# Nanobody contacts on a VRR-NUC domain

A phenylalanine closes the last helix of this VRR-NUC domain-containing protein, just before the terminal glutamate. All structures and binding effects described here were predicted by computer, and none is an experimental finding.

Target sequence: MALPGGKAISTVRINMAEPIIRESKVEKRCCEYAQGRGWWVSKFTAPGKKAVPDRVLIRGGIVLFIEFKRPGEEPTAQQYHRHKEMRKAGANVTWVDNFADFKNYIIAFE

Starting nanobody, numbered sequentially: QVQLQESGGGLVQAGGSLRLSCAASGNLVSRGNMGWYRQAPGKEREFVAAINTDDRTNYADSVKGRFTISRDNAKNTVYLQMNSLKPEDTAVYYCASLRDDYWGQGTQVTVSS

Predicted structure:
Amino acid sequence: MALPGGKAISTVRINMAEPIIRESKVEKRCCEYAQGRGWWVSKFTAPGKKAVPDRVLIRGGIVLFIEFKRPGEEPTAQQYHRHKEMRKAGANVTWVDNFADFKNYIIAFE
Amino acid sequence: QVQLQESGGGLVQAGGSLRLSCAASGNLVSRGNMGWYRQAPGKEREFVAAINTDDRTNYADSVKGRFTISRDNAKNTVYLQMNSLKPEDTAVYYCASLRDDYWGQGTQVTVSS
């Protein structure tokens, strides 16, 4: 979910001495939260198509596709392109790098 | 090129009302879920209200009963009617097209006690 002014580059340029939050940890927390709210959650793959979002979430006839990033990271150019393609086809697609933005996104569809 | 434009913000006394408008380009309002979010200085952005394409609505607990989201598909516009305003409602309010991931520039709402 993007806002005017973008997201700050926090610790994206990481040296080995600094802690980083793993993408899988953000993803796990978000998926568990959504499951607890009644969303059906699964990994999403599309054979023959690269850079698709990581997860599909389904609830009440609503389908969401979500890309998970480490805090401060943005989607790659290929991911942005794929997301735009999917949105053009009618999909609800976003990306998040933190739990608060994830919550704010999914509640808007409940 | 601006896809969403908020208006209607301003200064209002506590207990007062404001109506925010979000004018959208194309058919953004009719083809996907629309939402209002807000951000106060020094705080995280928070969800306020959303309306889906079949007019089901959802609200943050802090605004239920006071705020009403609506839309006019013919005018391609979304509204937020804000009643019984409190100083804690002071924030920049953003309109969002959640399907297309577009955001407006925001409109300031200031509620004085």

## Arg58 and position 101

Round 1 made N58R+D101Y, in CDR2 and CDR3 of a starting nanobody that had no reliable pose. In summary, the pair was a predicted improvement and became the current lead. Arg58 formed a salt bridge with target Glu110 and hydrogen-bonded to the Ile107 backbone, despite the like charge of target Arg37 nearby. Tyr101 lay against target Arg87 and hydrogen-bonded to Thr94. Either substitution could have helped.

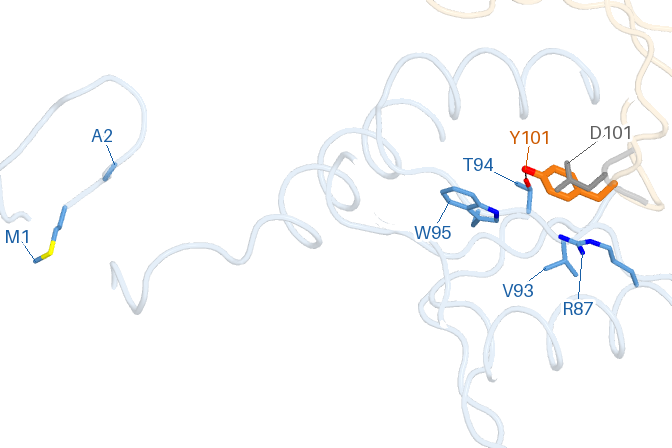
D101Y near target Arg87 and Thr94, with the old side chain gray, the new one orange and target residues blue. Only one of the repeated predictions is pictured each time, with dashes for its possible hydrogen bonds; only those that persist from model to model count as bonds in the text.

Round 2, Y101L, replaced that tyrosine. The mutant looked like a step forward in the model and was kept. The pose shifted, bringing Leu101 against target Tyr105, while Arg58 moved away from Arg37 and exchanged its Ile107 backbone bond for one to Ala108. A smaller nonpolar side chain may have seated more easily.

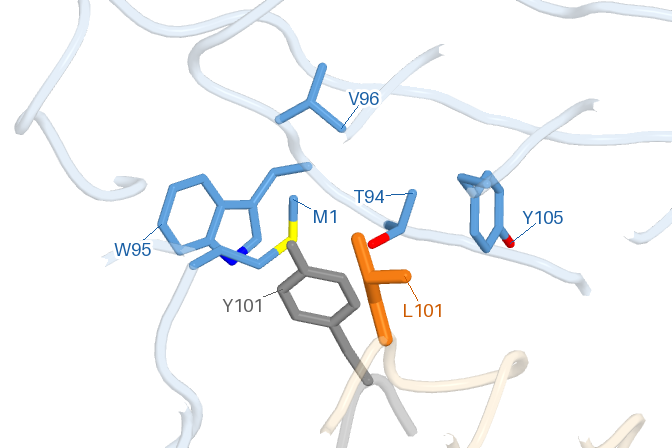
Y101L near target Thr94 and Tyr105, with the old binder overlaid on the new pose.

Round 3, R58V, removed the arginine lying along target Ala108, Phe109 and Glu110. Modeling suggested much looser binding than the current lead's. No dependable pose remained, probably because valine lacks arginine's reach and hydrogen-bond donors.

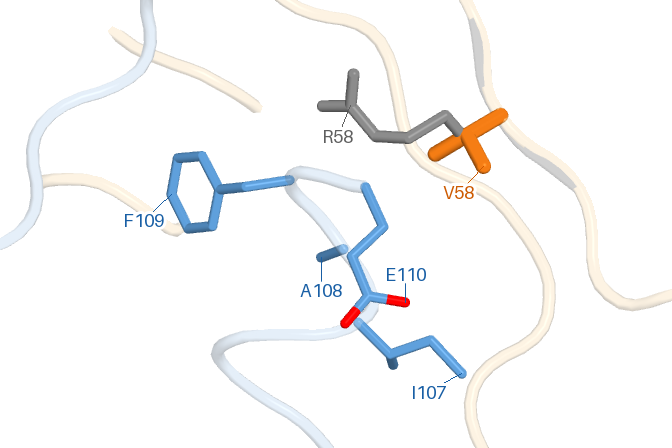
R58V near target Ile107 to Glu110, with the variant overlaid on the earlier pose.

## Around target Ala108 and Phe109

Round 4 tested L98V in CDR3, where leucine touched target Ala108 and Phe109 and its backbone bonded to Tyr105. This was a large predicted loss for binding. The nanobody had no convincing placement, perhaps because valine fell short of that hydrophobic patch.

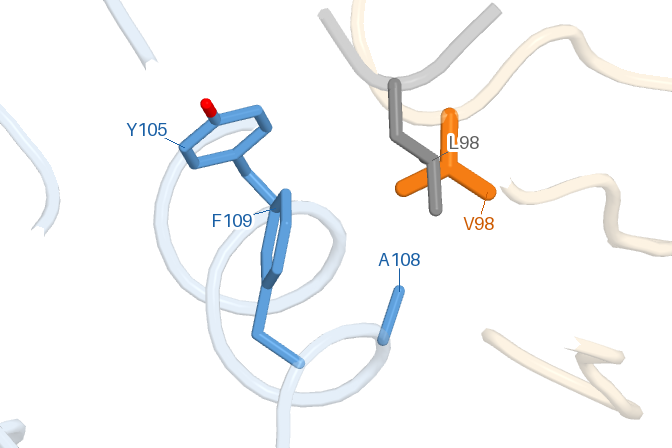
L98V beside target Tyr105, Ala108 and Phe109.

Round 5, A50W+L101V, changed a CDR2 alanine touching target Ala108 and the leucine on Tyr105. The model put affinity far lower than before and found no settled pose. Tryptophan may have crowded a close contact, but valine could also have been responsible.

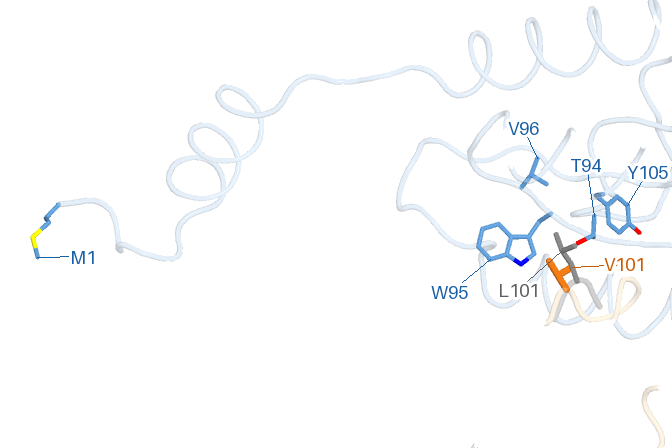
L101V near target Thr94 and Tyr105.

Round 6 made N33T in CDR1, where asparagine rested on target Phe109. The predicted result was a large improvement, making this the current lead. Thr33 kept that contact, and its methyl group plausibly suited the ring better than an amide. The pose also shifted: Arg58 regained its Glu110 salt bridge, again near Arg37, and Leu101 now met target Arg87 and Thr94.

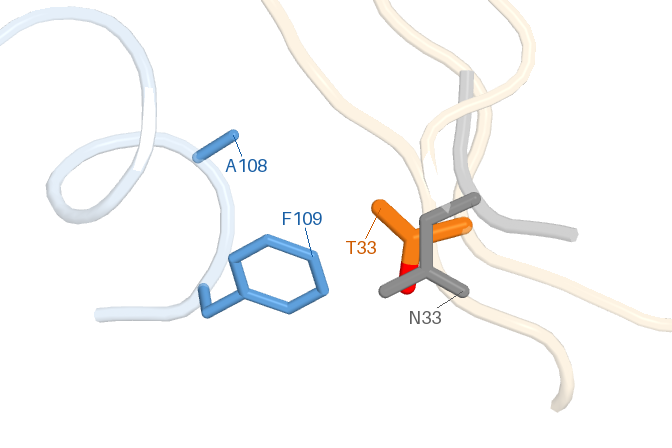
N33T beside target Ala108 and Phe109.

## CDR2 and the contacts at Arg87

Round 7, T57E, altered a CDR2 threonine with no stable target contact. The mutant looked like a wash in the model and was not kept. Glu57 made no lasting contact either, which probably explained the tolerance, although neighboring Arg58 lost its salt bridge.

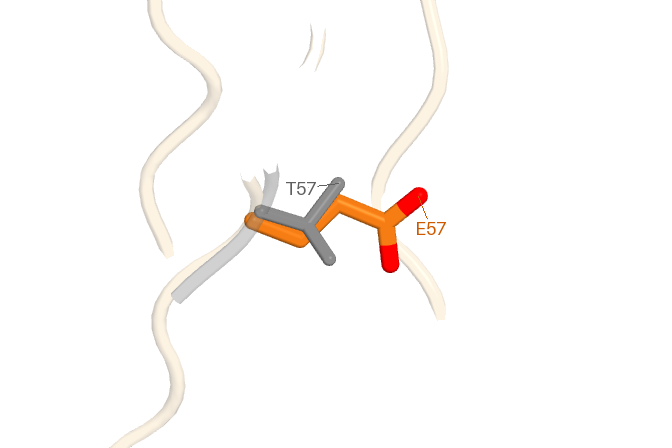
T57E, with no target residue close enough to draw.

Round 8, T33A+L101N, changed the threonine on target Phe109 and the leucine on Arg87 and Thr94. The modeled complex pointed to much weaker binding. In a shifted pose, Ala33 still touched Phe109, Asn101 kept only Arg87, and the Arg58 salt bridge was gone. Both substitutions gave up nonpolar surface, so either could have mattered.

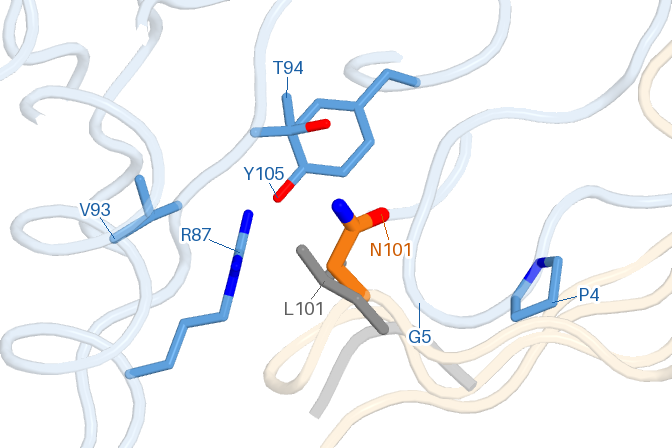
L101N near target Arg87 and Thr94.

Round 9, R58T+L101F, replaced that same leucine and the arginine bonded to target Ile107 and Glu110. Binding suffered a heavy predicted loss. Thr58 bonded to the Ala108 backbone and touched Glu110 but could not form a salt bridge, while Phe101 added target Val93 to its contacts. Round 3 made the missing arginine a likely cause, without clearing the phenylalanine.

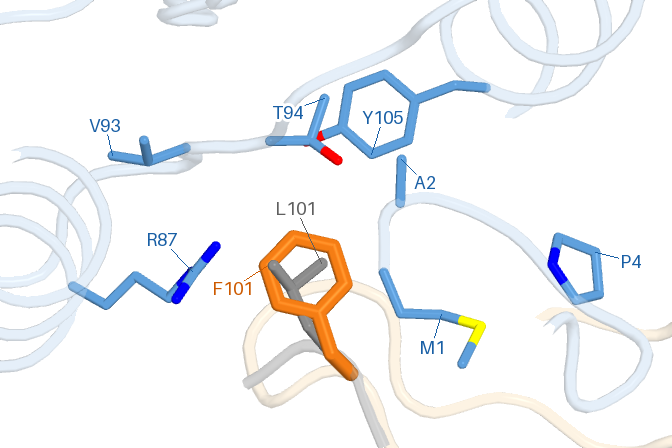
L101F near target Arg87, Val93 and Thr94.

## CDR3 residues 98 and 99

Round 10 made R99S, where arginine lay against Gly90 in a target loop. Predicted affinity ended up far below the current lead's. The pose moved, and Ser99 only grazed target Arg87, Ala91 and Asn92. The long side chain may have been steadying CDR3.

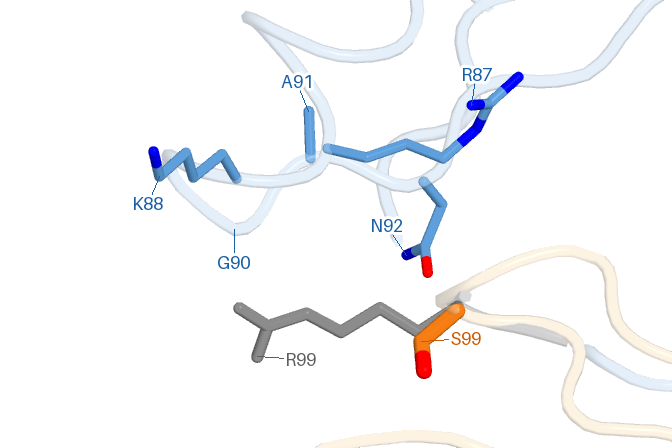
R99S near target Arg87, Gly90, Ala91 and Asn92.

Round 11, L98Y, replaced the leucine that by now touched only target Phe109. In short, it was a major predicted setback. Tyr98 also reached target Tyr105 and Ala108, but the Arg58 salt bridge disappeared, as did a backbone bond from framework Phe47 to target Asn104. The ring apparently fitted at the expense of contacts elsewhere.

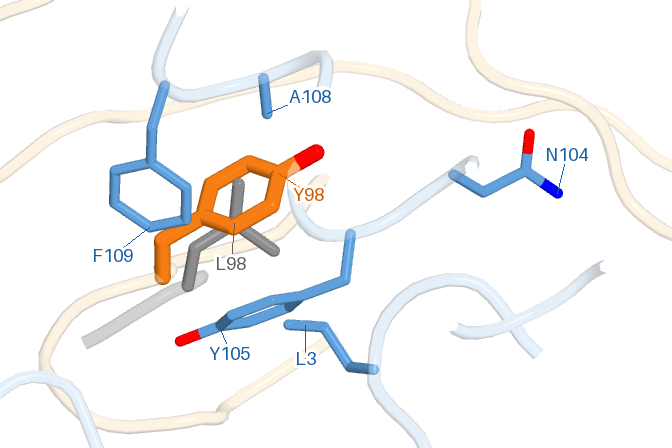
L98Y beside target Tyr105, Ala108 and Phe109.

Round 12, L98N, put an amide in place of the leucine on target Phe109. The modeled mutant looked like a long step backward. It had no trustworthy pose, suggesting that similar size was not enough without hydrophobic character.

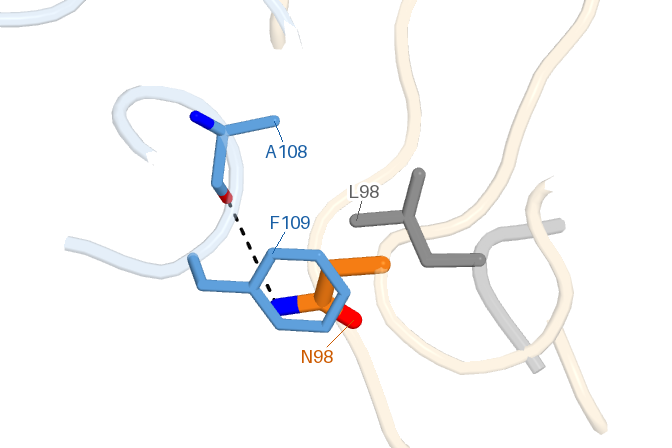
L98N beside target Ala108 and Phe109.

Round 13, L98I, moved the branch point of that leucine. The model suggested greatly loosened binding. Ile98 touched target Tyr105 and Phe109, but Thr33 lost Phe109, Arg58 lost its salt bridge, and Arg99 left Gly90 to bond with the target Arg87 backbone. Shape evidently mattered as well as hydrophobicity.

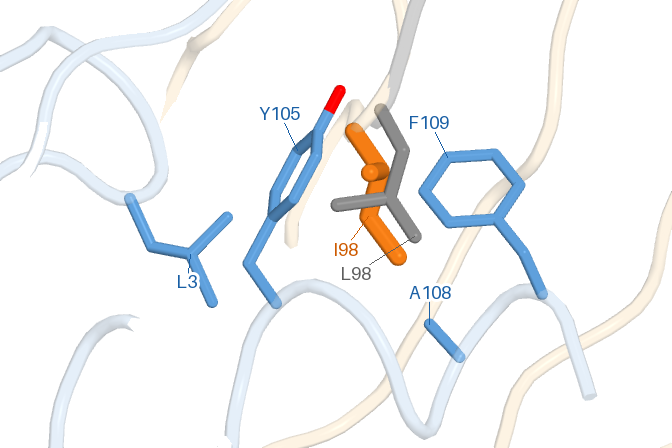
L98I beside target Tyr105 and Phe109.

Round 14, L98W, set the largest side chain where leucine met target Phe109. It amounted to a severe predicted loss for binding. No credible pose emerged, possibly because the indole was too bulky.

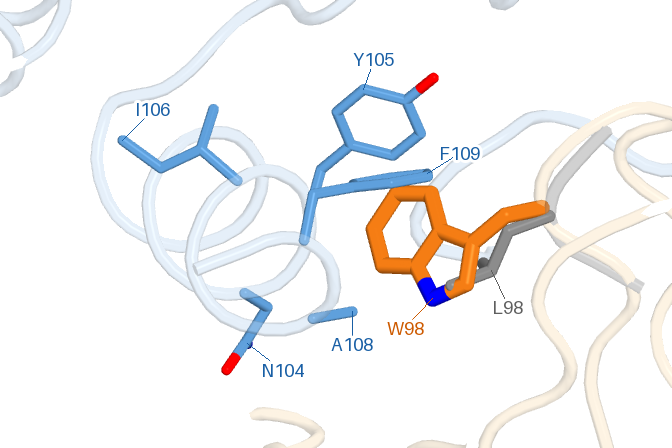
L98W near target Tyr105, Ala108 and Phe109, with the variant overlaid on the earlier pose.

Round 15, R99W, returned to the arginine on target Gly90. The model left affinity much lower than before. In a new pose, Trp99 lay on target Arg87 and bonded to it through its backbone, and Leu98 reached Tyr105. However, framework Arg45 and Phe47 lost their backbone bonds to target Asn104, and Arg58 lost its salt bridge. Bulk alone did not seem to replace arginine.

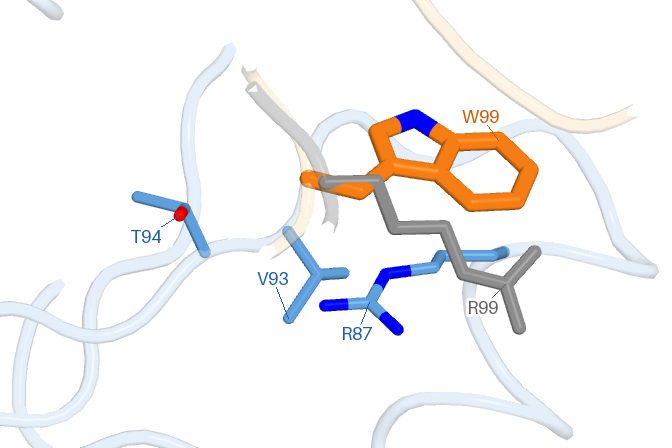
R99W near target Arg87 and Thr94, with the old binder overlaid on the new pose.

Round 16, R99A, cut the side chain on target Gly90 down to a methyl. Overall, this was a large predicted setback. The nanobody shifted, with the Ala99 backbone bonding to target Arg87 and Thr94, and binder Asp100 forming a salt bridge with Arg87. The same framework bonds to Asn104 broke, so the new CDR3 contacts apparently came with a poorer overall seating.

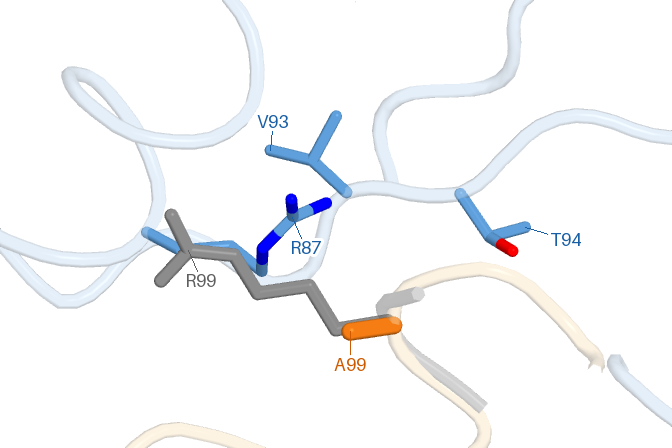
R99A near target Arg87 and Thr94, with the old binder overlaid on the new pose.

## Across CDR3 and back to Ala50

Round 17 made Y102S in CDR3, where tyrosine only brushed target Met1. The mutant looked about level with the current lead in the model and was not adopted. Ser102 had no persistent contact, suggesting that the ring had contributed little.

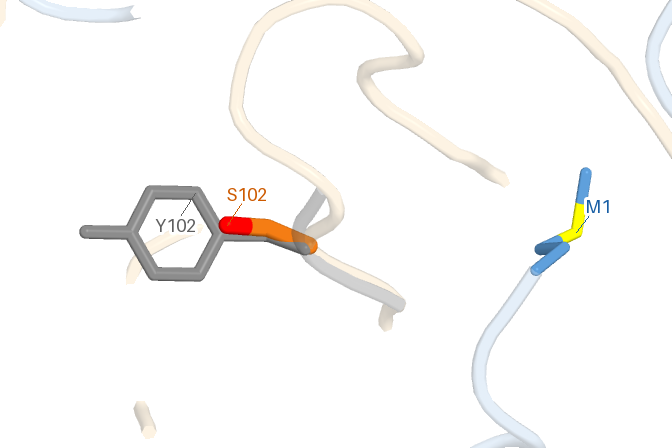
Y102S near target Met1.

Round 18, L98G, deleted the side chain resting on target Phe109. The modeled complex indicated far looser binding. The pose changed, with the Gly98 backbone bonding to target Tyr105, Thr33 reaching Ala108 and Asp100 pairing with Arg87. Meanwhile Leu101 left Arg87 and the Arg58 salt bridge broke. The new contacts seemingly could not replace leucine's packing.

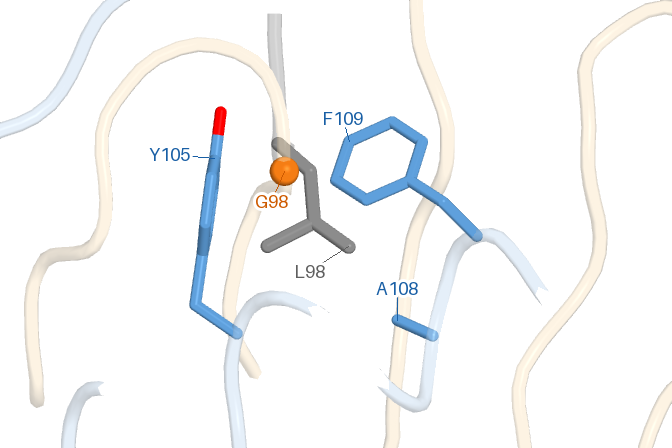
L98G beside target Tyr105, Ala108 and Phe109.

Round 19, A50G+L101V, shortened the alanine on target Ala108 and the leucine on Arg87 and Thr94. This was a predicted loss for binding, though a milder one. Gly50 hardly reached Ala108 and Val101 kept only Arg87, although binder Asn52 gained packing and a hydrogen bond with target Phe109. Thinner packing at either position could have been the cause.

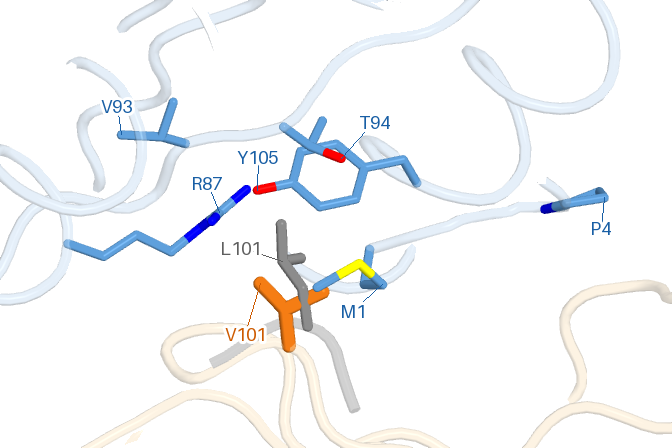
L101V near target Arg87 and Thr94.

## What the target wants from a binder

The best design came from round 6 and carried N33T+N58R+D101L. It was predicted to bind far better than the start, with moderate confidence in its interface.

Final sequence: QVQLQESGGGLVQAGGSLRLSCAASGNLVSRGTMGWYRQAPGKEREFVAAINTDDRTRYADSVKGRFTISRDNAKNTVYLQMNSLKPEDTAVYYCASLRDLYWGQGTQVTVSS

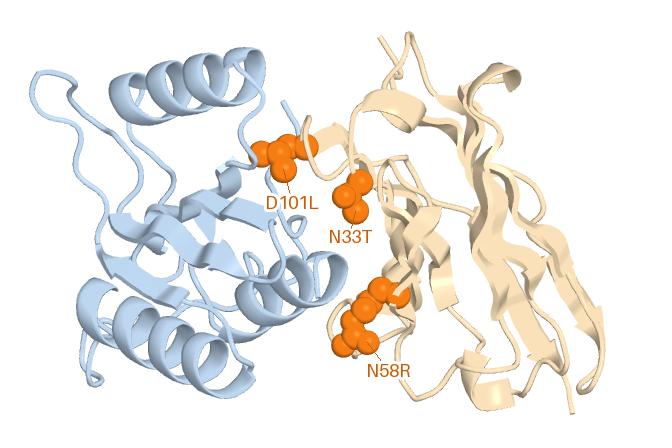
The final complex, with the target pale blue, the binder pale orange and side chains that differ from the start as orange spheres.

The predictions favored closely fitted packing on the target's last helix: binder Thr33 and Leu98 on Phe109, and Ala50 on Ala108. At position 98, smaller, larger, polar and isomeric replacements all fared far worse. They also favored arginine at 58, reaching target Glu110 and nearby backbone, and at 99, against target Gly90. Leucine was preferred at 101, on target Arg87 and Thr94, although only its comparison with tyrosine was isolated.

The unchanged framework completed the interface, with Tyr37, Arg45 and Phe47 bonding to target Asn104 and Trp103 to target Leu3. Positions 57 and 102 each tolerated the substitution tried. The predictions argued against shortening Arg58, replacing Leu98 or Arg99, and accepting extra CDR3 contacts at the cost of the framework's hold on Asn104.